Client: My target is an EthD family reductase from Actinomycetes: MSKHVLLVFTDPQPGREEEFNAWYDEVHLPDVLGVPGYTAAQRFVARTGLHDEVPEHRYVAVYEIDEEDLPTALSNLREGLARAELSGAMAPALVTYGYTAVADRMTAAEARSVRERNR

My starting design is a 90-residue minibinder: GIREELEEIFEEEVKKEGKIPRKVIAEVAQEIKDYLIENGKSEEDAIIIQVLVGIILSIYANSPPYETVKENLEEILDELEEIIEEAKKQ

Folding the sequences together gives this model.
Amino acid sequence: MSKHVLLVFTDPQPGREEEFNAWYDEVHLPDVLGVPGYTAAQRFVARTGLHDEVPEHRYVAVYEIDEEDLPTALSNLREGLARAELSGAMAPALVTYGYTAVADRMTAAEARSVRERNR
Amino acid sequence: GIREELEEIFEEEVKKEGKIPRKVIAEVAQEIKDYLIENGKSEEDAIIIQVLVGIILSIYANSPPYETVKENLEEILDELEEIIEEAKKQ
Repeated sequence: MSKHVLLVFTDPQPGREEEFNAWYDEVHLPDVLGVPGYTAAQRFVARTGLHDEVPEHRYVAVYEIDEEDLPTALSNLREGLARAELSGAMAPALVTYGYTAVADRMTAAEARSVRERNR
Repeated sequence: GIREELEEIFEEEVKKEGKIPRKVIAEVAQEIKDYLIENGKSEEDAIIIQVLVGIILSIYANSPPYETVKENLEEILDELEEIIEEAKKQ
């Protein structure tokens, strides 16, 4: 099994942000985490960066995936979505990106150990 | 019909790239929304289907290279027709 992430960039329909967030947090995220291989997720809202740039989408959902490969995880998602009920509070112009881990996750504690060994 | 219209949208772009471009996804999803409205669906219900189509096609767009998408065109069109026909029943 390998580790991957799926990044899903979305916007609410104008004036429906509260409805969009309620559906996403209470219905959609749990439904996706019921799909084989999807092990954890967290949603983030866009913030103004250090250079005052505004992200193109207001929200991103980051899904953690443990699966043989990303195509398998995406096929599982497609099959799971066939029975999902989606919200009209979501704008249809979404963007997705998939990435496969190149190395194990590193914690701050692990990094301190590495830095101490490299002295 | 709608299948032939969708197929035409796909054929030029599939020949070029191997992945489904984002603007094609938006075009197909919009065509399906418009079709459903013309066939009596409410705007809200048609938007829900438009979103579903966008997600499904985005998943296909992240799939294997050009020849794989080309080989799967009939499957994609079959799935889109199933979505459309189910939506018309509701």

Where do they meet?

Consultant: The binder's third helix lies across a hydrophobic patch including target Leu74, Leu77, Leu81, Leu86, Met90 and Leu94, beside the strand carrying Thr96. Target Arg16 and Arg78 pair with binder glutamates. All structures and outcomes here are model predictions, not measurements. Each candidate is compared with the parent, the best design so far, and succeeds it only by ranking better.

Client: What does p.Arg22Met/p.Glu75Lys do?

Consultant: It ranks worse. Binder Met22 keeps arginine's contact with target Val95 but loses Tyr97. Lys75 turns a salt bridge with target Arg78 into a meeting of positive charges. Either replacement could be responsible.

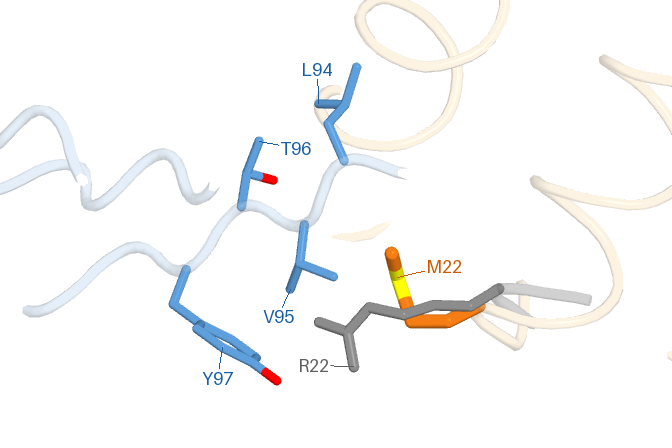
Replacement p.Arg22Met beside target Val95 and Tyr97, with the old side chain gray, the new one orange and target residues blue. Here and below, any dashes link polar atoms that lie close in one sampled model; the discussion ignores those that don't recur across predictions.

Client: And p.Val51Tyr/p.Ile55Trp?

Consultant: Predicted affinity is far lower. Binder Tyr51 gains a hydrogen bond to target His28 but leaves Pro92, while Trp55 trades target Leu86 for Leu77. Two large rings a helical turn apart may crowd the patch.

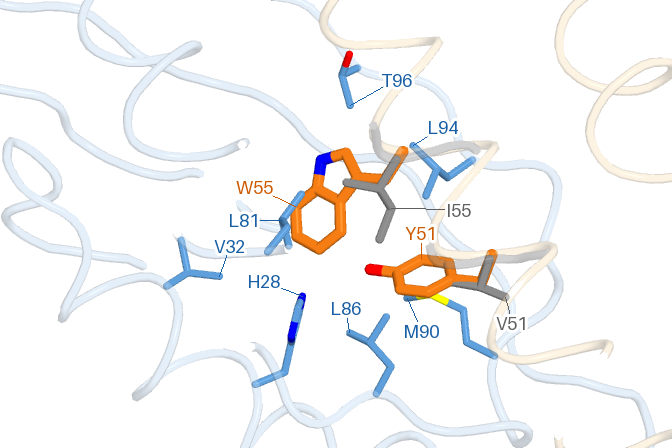
Replacements p.Val51Tyr/p.Ile55Trp among target His28, Leu81 and Leu86.

Client: How about p.Glu44Ala/p.Ile48Thr/p.Leu52Val/p.Ile59Thr?

Consultant: It ranks far worse, and the model cannot place it reliably. Alanine cannot keep the salt bridge to target Arg16, and the other, smaller side chains probably cover target Leu74, Leu77 and Leu86 less well.

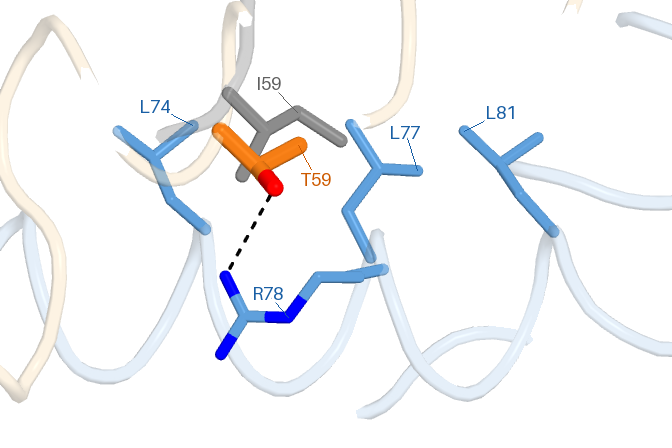
Replacement p.Ile59Thr with target Leu74, Leu77 and Arg78.

Client: What happens with p.Val51Met/p.Tyr60Leu?

Consultant: It underperforms badly in silico. Binder Met51 finds no partners beyond valine's, target Met90 and Pro92. Leu60 still lies against target Arg78 but lacks tyrosine's hydrogen bond, and binder Asn62 loses its bond to target Thr96.

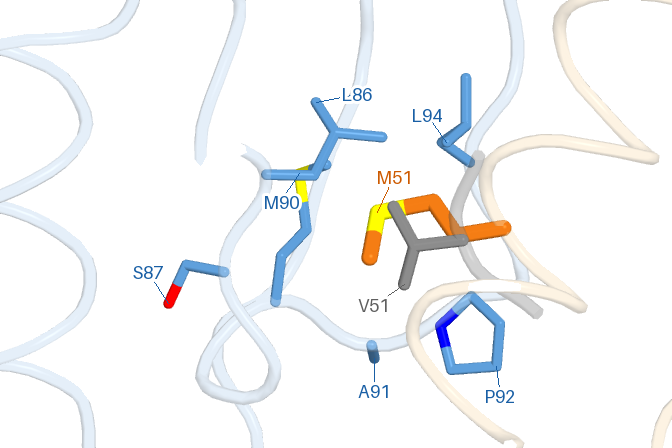
Replacement p.Val51Met near target Met90 and Pro92.

Client: And p.Leu52Ile/p.Ile59Leu/p.Glu75Pro/p.Glu79His?

Consultant: This candidate is less likely to bind, by the model. Binder Ile52 retains target Leu86, and Leu59 exchanges target Leu74 for Leu6. Both salt bridges to target Arg78 disappear, and proline may also disturb the binder's fourth helix.

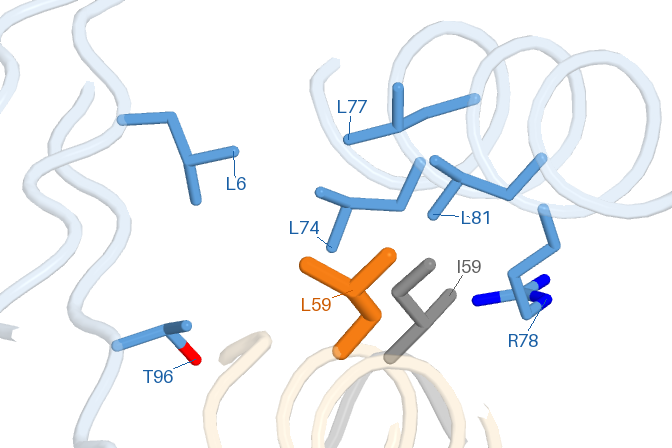
Replacement p.Ile59Leu among target Leu6, Leu74 and Leu77.

Client: Where does p.Ile55Met/p.Ser58Asn land?

Consultant: It ranks better and becomes the parent. Flexible Met55 keeps target Leu81, Leu86 and Leu94 while adding His28 and Met90. Where serine only rests against target Thr96, binder Asn58 hydrogen-bonds to the backbone of target Leu94 and Thr96; an amide suits a strand's exposed polar groups. Binder Asn62 also shifts its bonding to that backbone, reaching target Gly98. The two replacements' contributions cannot be separated.

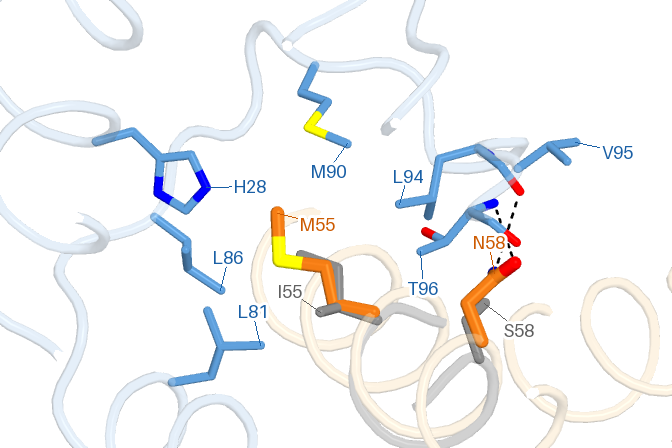
Replacements p.Ile55Met/p.Ser58Asn with target His28, Met90, Leu94 and Thr96.

Client: What about p.Glu44Arg/p.Ile47Leu/p.Met55Val/p.Glu79Gln?

Consultant: Predicted affinity is much lower, with no dependable placement. Valine presumably lacks methionine's reach into the patch, and the binder gives up acidic partners for target Arg16 and Arg78.

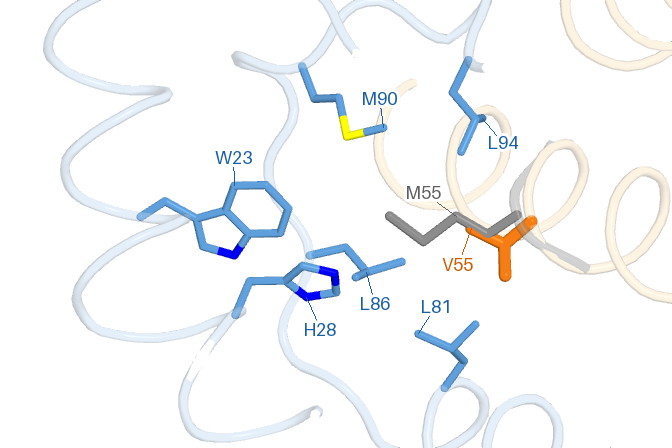
Replacement p.Met55Val, overlaid on the parent's pose, near target Leu81, Met90 and Leu94.

Client: And p.Ile47His/p.Ile48Leu/p.Gly54Phe/p.Ile56Tyr?

Consultant: It ranks worse. Binder His47 adds hydrogen bonds to the backbone of target Gly88 and Met90, Leu48 keeps isoleucine's partners, and Phe54 covers target Pro92 through Leu94. However, binder positions 52 and 56 lose target Leu81, and Met55 loses target His28. Gains at the rim may come at the center's expense.

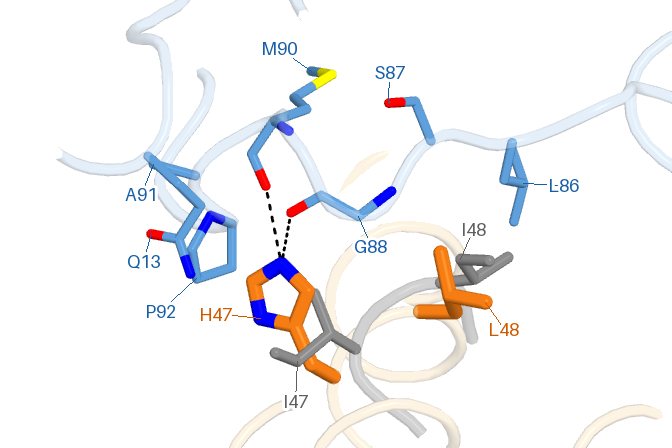
Replacements p.Ile47His/p.Ile48Leu along target Leu86, Gly88 and Met90.

Client: How does p.Ile47Arg/p.Ser63Glu fare?

Consultant: It ranks about level, so the parent stays. Binder Arg47 keeps target Gly88 and adds Gln13, but approaches the like charge of target Arg16. Glu63, like serine, finds no consistent partner.

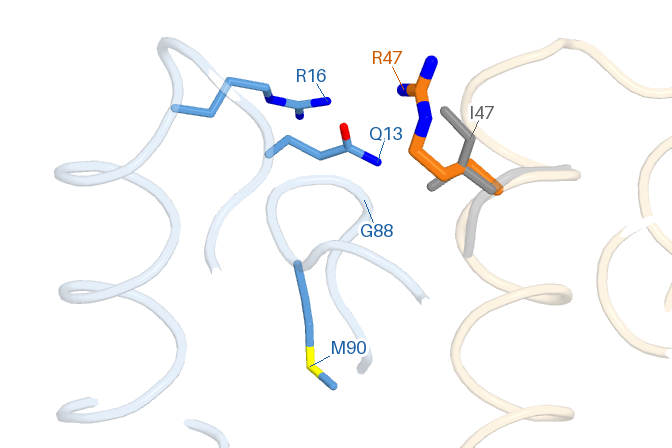
Replacement p.Ile47Arg near target Gln13, Arg16 and Gly88.

Client: And p.Val51Phe/p.Ile59Met?

Consultant: By the model, it is far less likely to bind. Its placement is too uncertain for contacts to explain why, though both replacements alter branched side chains seated on the hydrophobic patch.

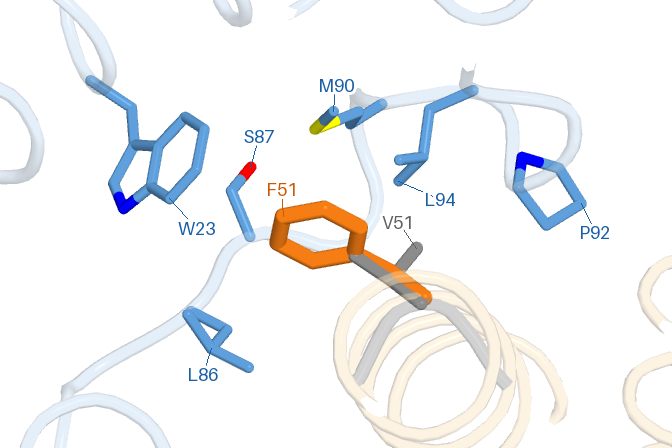
Replacement p.Val51Phe among target Leu86, Met90 and Pro92.

Client: What about p.Ile47Arg/p.Gly54Ala/p.Tyr60Arg/p.Asn62Leu?

Consultant: It outperforms the parent in silico, and all four replacements carry forward. Binder Leu62 exchanges backbone hydrogen bonds for packing against target Leu74, Thr96 and Tyr97, plausibly burying more nonpolar surface. Ala54 only grazes the target but may steady the helix better than glycine. Arg47 again reaches target Gln13, while Arg60 loses tyrosine's hydrogen bond and puts positive charge against target Arg78. The group succeeds without showing that every member helps.

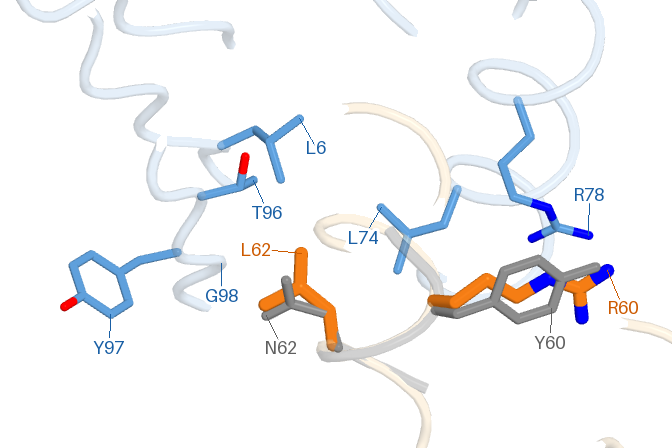
Replacements p.Tyr60Arg/p.Asn62Leu with target Leu74, Arg78, Thr96 and Tyr97.

Client: And p.Leu52Arg/p.Glu86Phe?

Consultant: Predicted affinity is essentially unchanged. Binder Arg52 trades packing against target Leu81 for hydrogen bonds to the backbone of target Leu81, Ala82 and Ala84. Phe86 meets target Arg83, while Val51 loses target Pro92. The new bonds may merely repay the cost of shedding water.

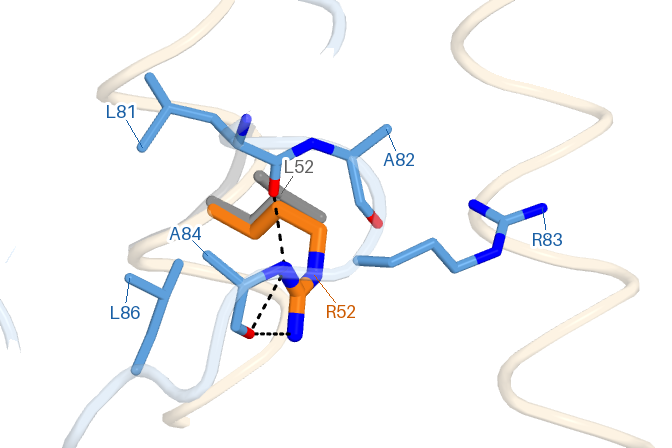
Replacement p.Leu52Arg beside target Leu81, Ala82 and Ala84.

Client: What of p.Leu52Arg/p.Ser63Glu?

Consultant: It also ranks about the same. Binder Arg52 repeats those bonds, and Glu63 now touches target Leu74 and forms a salt bridge with Arg78. Binder Val51 again loses target Pro92, possibly offsetting the gains.

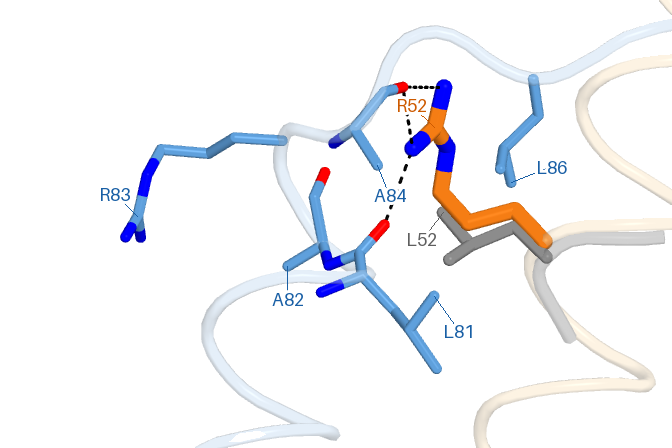
Replacement p.Leu52Arg with target Ala82, Ala84 and Leu86.

Client: And p.Arg47Ser/p.Val51Tyr/p.Leu62Phe/p.Glu79Trp?

Consultant: It ranks far worse. Binder Ser47 and Trp79 disengage from the target, Tyr51 keeps only target Met90, and Phe62 just brushes target Thr96. Binder Asn58 also loses a backbone bond, suggesting that the rings unseat the helix.

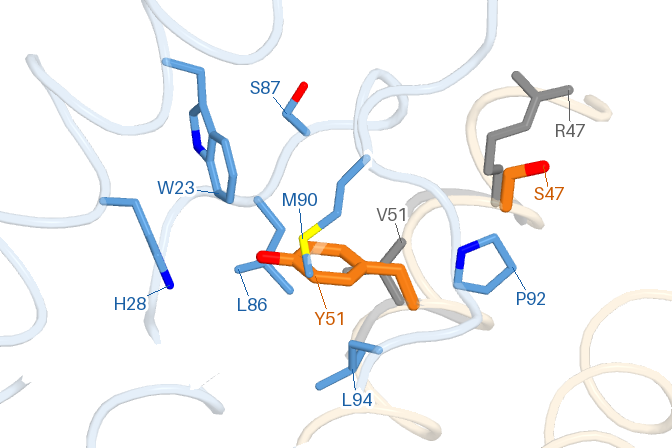
Replacements p.Arg47Ser/p.Val51Tyr with target Leu86, Met90 and Pro92.

Client: How about p.Val51Leu/p.Met55Asn/p.Ile56Glu/p.Pro64Val?

Consultant: Predicted affinity is far lower. Binder Leu51 swaps target Pro92 for Leu86, and short, polar Asn55 hardly reaches the leucines that methionine covers. Glu56 gains a salt bridge to target Arg78, apparently too little compensation. Position 64 stays unengaged.

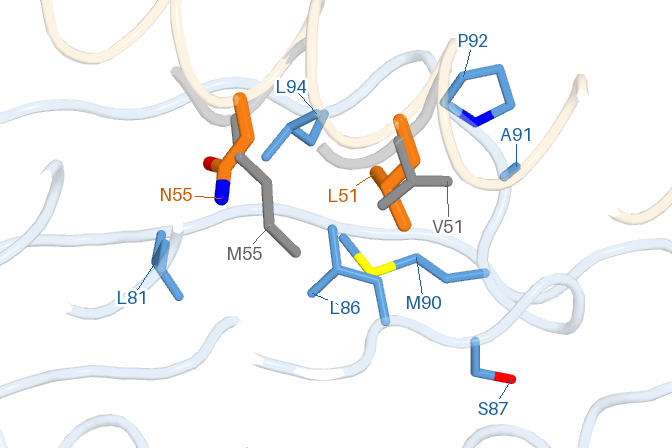
Replacements p.Val51Leu/p.Met55Asn among target Leu81, Leu86, Met90 and Leu94.

Client: And p.Val51Trp/p.Arg60Ile?

Consultant: It underperforms in silico. Binder Trp51 adds target Trp23, Leu86 and Leu94, plus a hydrogen bond to the Ser87 backbone, and Ile60 removes a positive charge beside target Arg78. These apparent gains leave the result poorly explained, although binder Met55 does lose target Leu81.

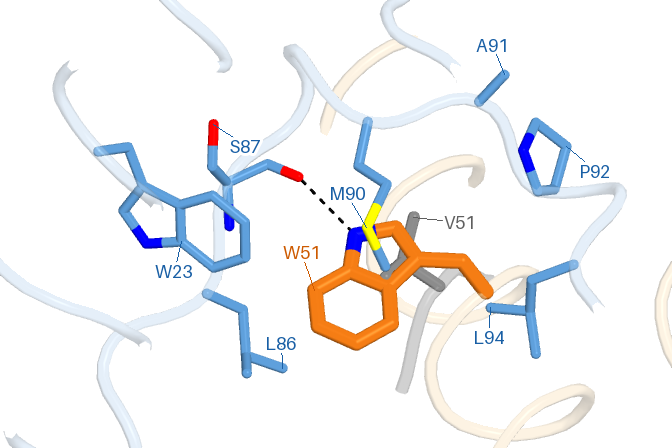
Replacement p.Val51Trp near target Trp23, Ser87 and Met90.

Client: What does p.Arg47Ser/p.Glu79Tyr do?

Consultant: The model finds it less likely to bind. Binder Ser47 lets go of target Gln13 and Gly88, while Tyr79 leaves only a glancing contact in place of the salt bridge to target Arg78.

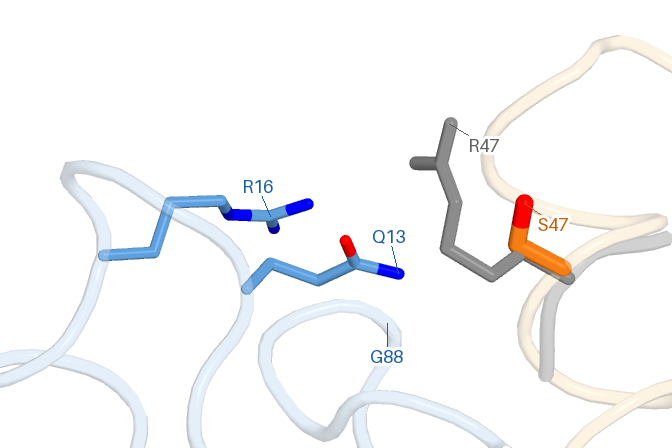
Replacement p.Arg47Ser with target Gln13, Arg16 and Gly88.

Client: And p.Ser63Glu/p.Glu86Phe?

Consultant: It roughly matches the parent in silico. Binder Glu63 gains target Leu74 and a salt bridge to Arg78, while Phe86 has no lasting contact. That extra charge pair may be too exposed to water to add much.

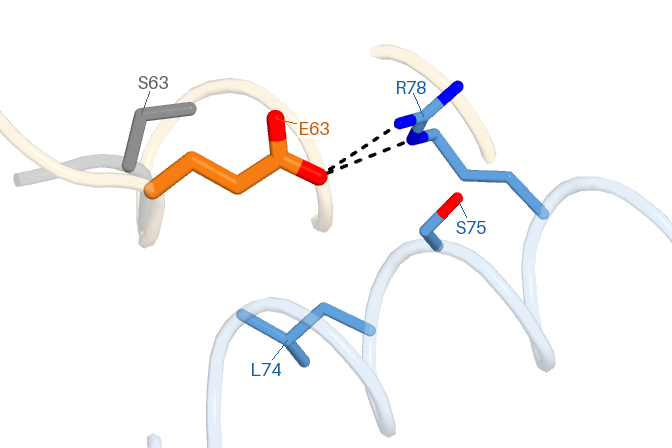
Replacement p.Ser63Glu beside target Leu74 and Arg78.

Client: What about p.Glu44Tyr/p.Arg47Asp/p.Ile48Phe/p.Leu52Met?

Consultant: It ranks worse. Binder Tyr44 forfeits the salt bridge to target Arg16, Asp47 loses target Gln13 and scarcely meets Gly88, and Phe48 loses target Ser87. Met52 keeps leucine's partners, so the loosened rim seems the likelier cause.

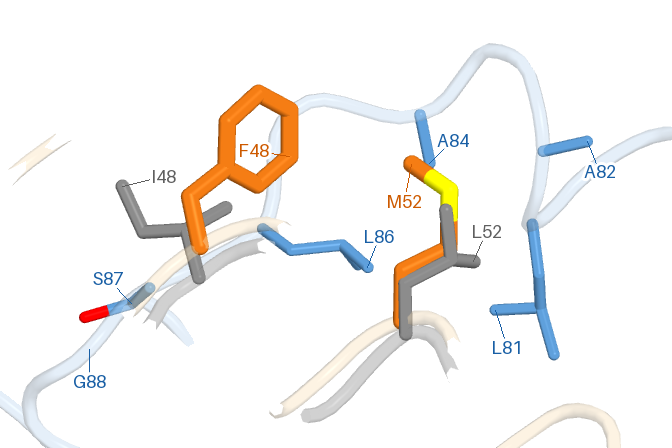
Replacements p.Ile48Phe/p.Leu52Met along target Leu81, Leu86 and Ser87.

Client: Which design is best overall?

Consultant: The one carrying p.Ile47Arg/p.Gly54Ala/p.Ile55Met/p.Ser58Asn/p.Tyr60Arg/p.Asn62Leu. It ranks far better than the start, with a confidently predicted interface: GIREELEEIFEEEVKKEGKIPRKVIAEVAQEIKDYLIENGKSEEDARIIQVLVAMILNIRALSPPYETVKENLEEILDELEEIIEEAKKQ

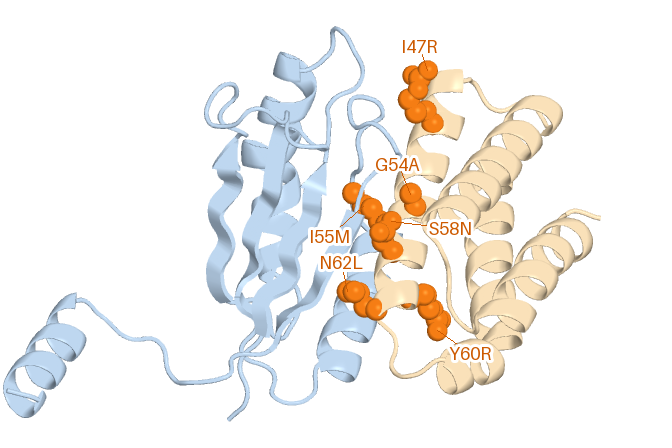
The final complex, with the target pale blue, the binder pale orange and side chains differing from the start as orange spheres.

Client: What does this target want from a binder?

Consultant: The predictions favor a helix with a nonaromatic, hydrophobic face: binder Ile48, Val51, Leu52, Met55, Ile59 and Leu62, with the Asn58 amide bonding to the target's backbone alongside. Position 55 appears to need length and flexibility, and position 51 compactness, whereas 52 tolerates arginine. At the rim, they favor keeping binder Glu44 and Glu79 opposite target Arg16 and Arg78, and a long side chain at 47.

They disfavor shrinking the hydrophobic face, removing those salt bridges, or enlarging Val51. Every candidate with a larger residue there ranks worse, although each carries other replacements too. Extra contacts alone do not ensure higher predicted affinity, especially when existing packing gives way.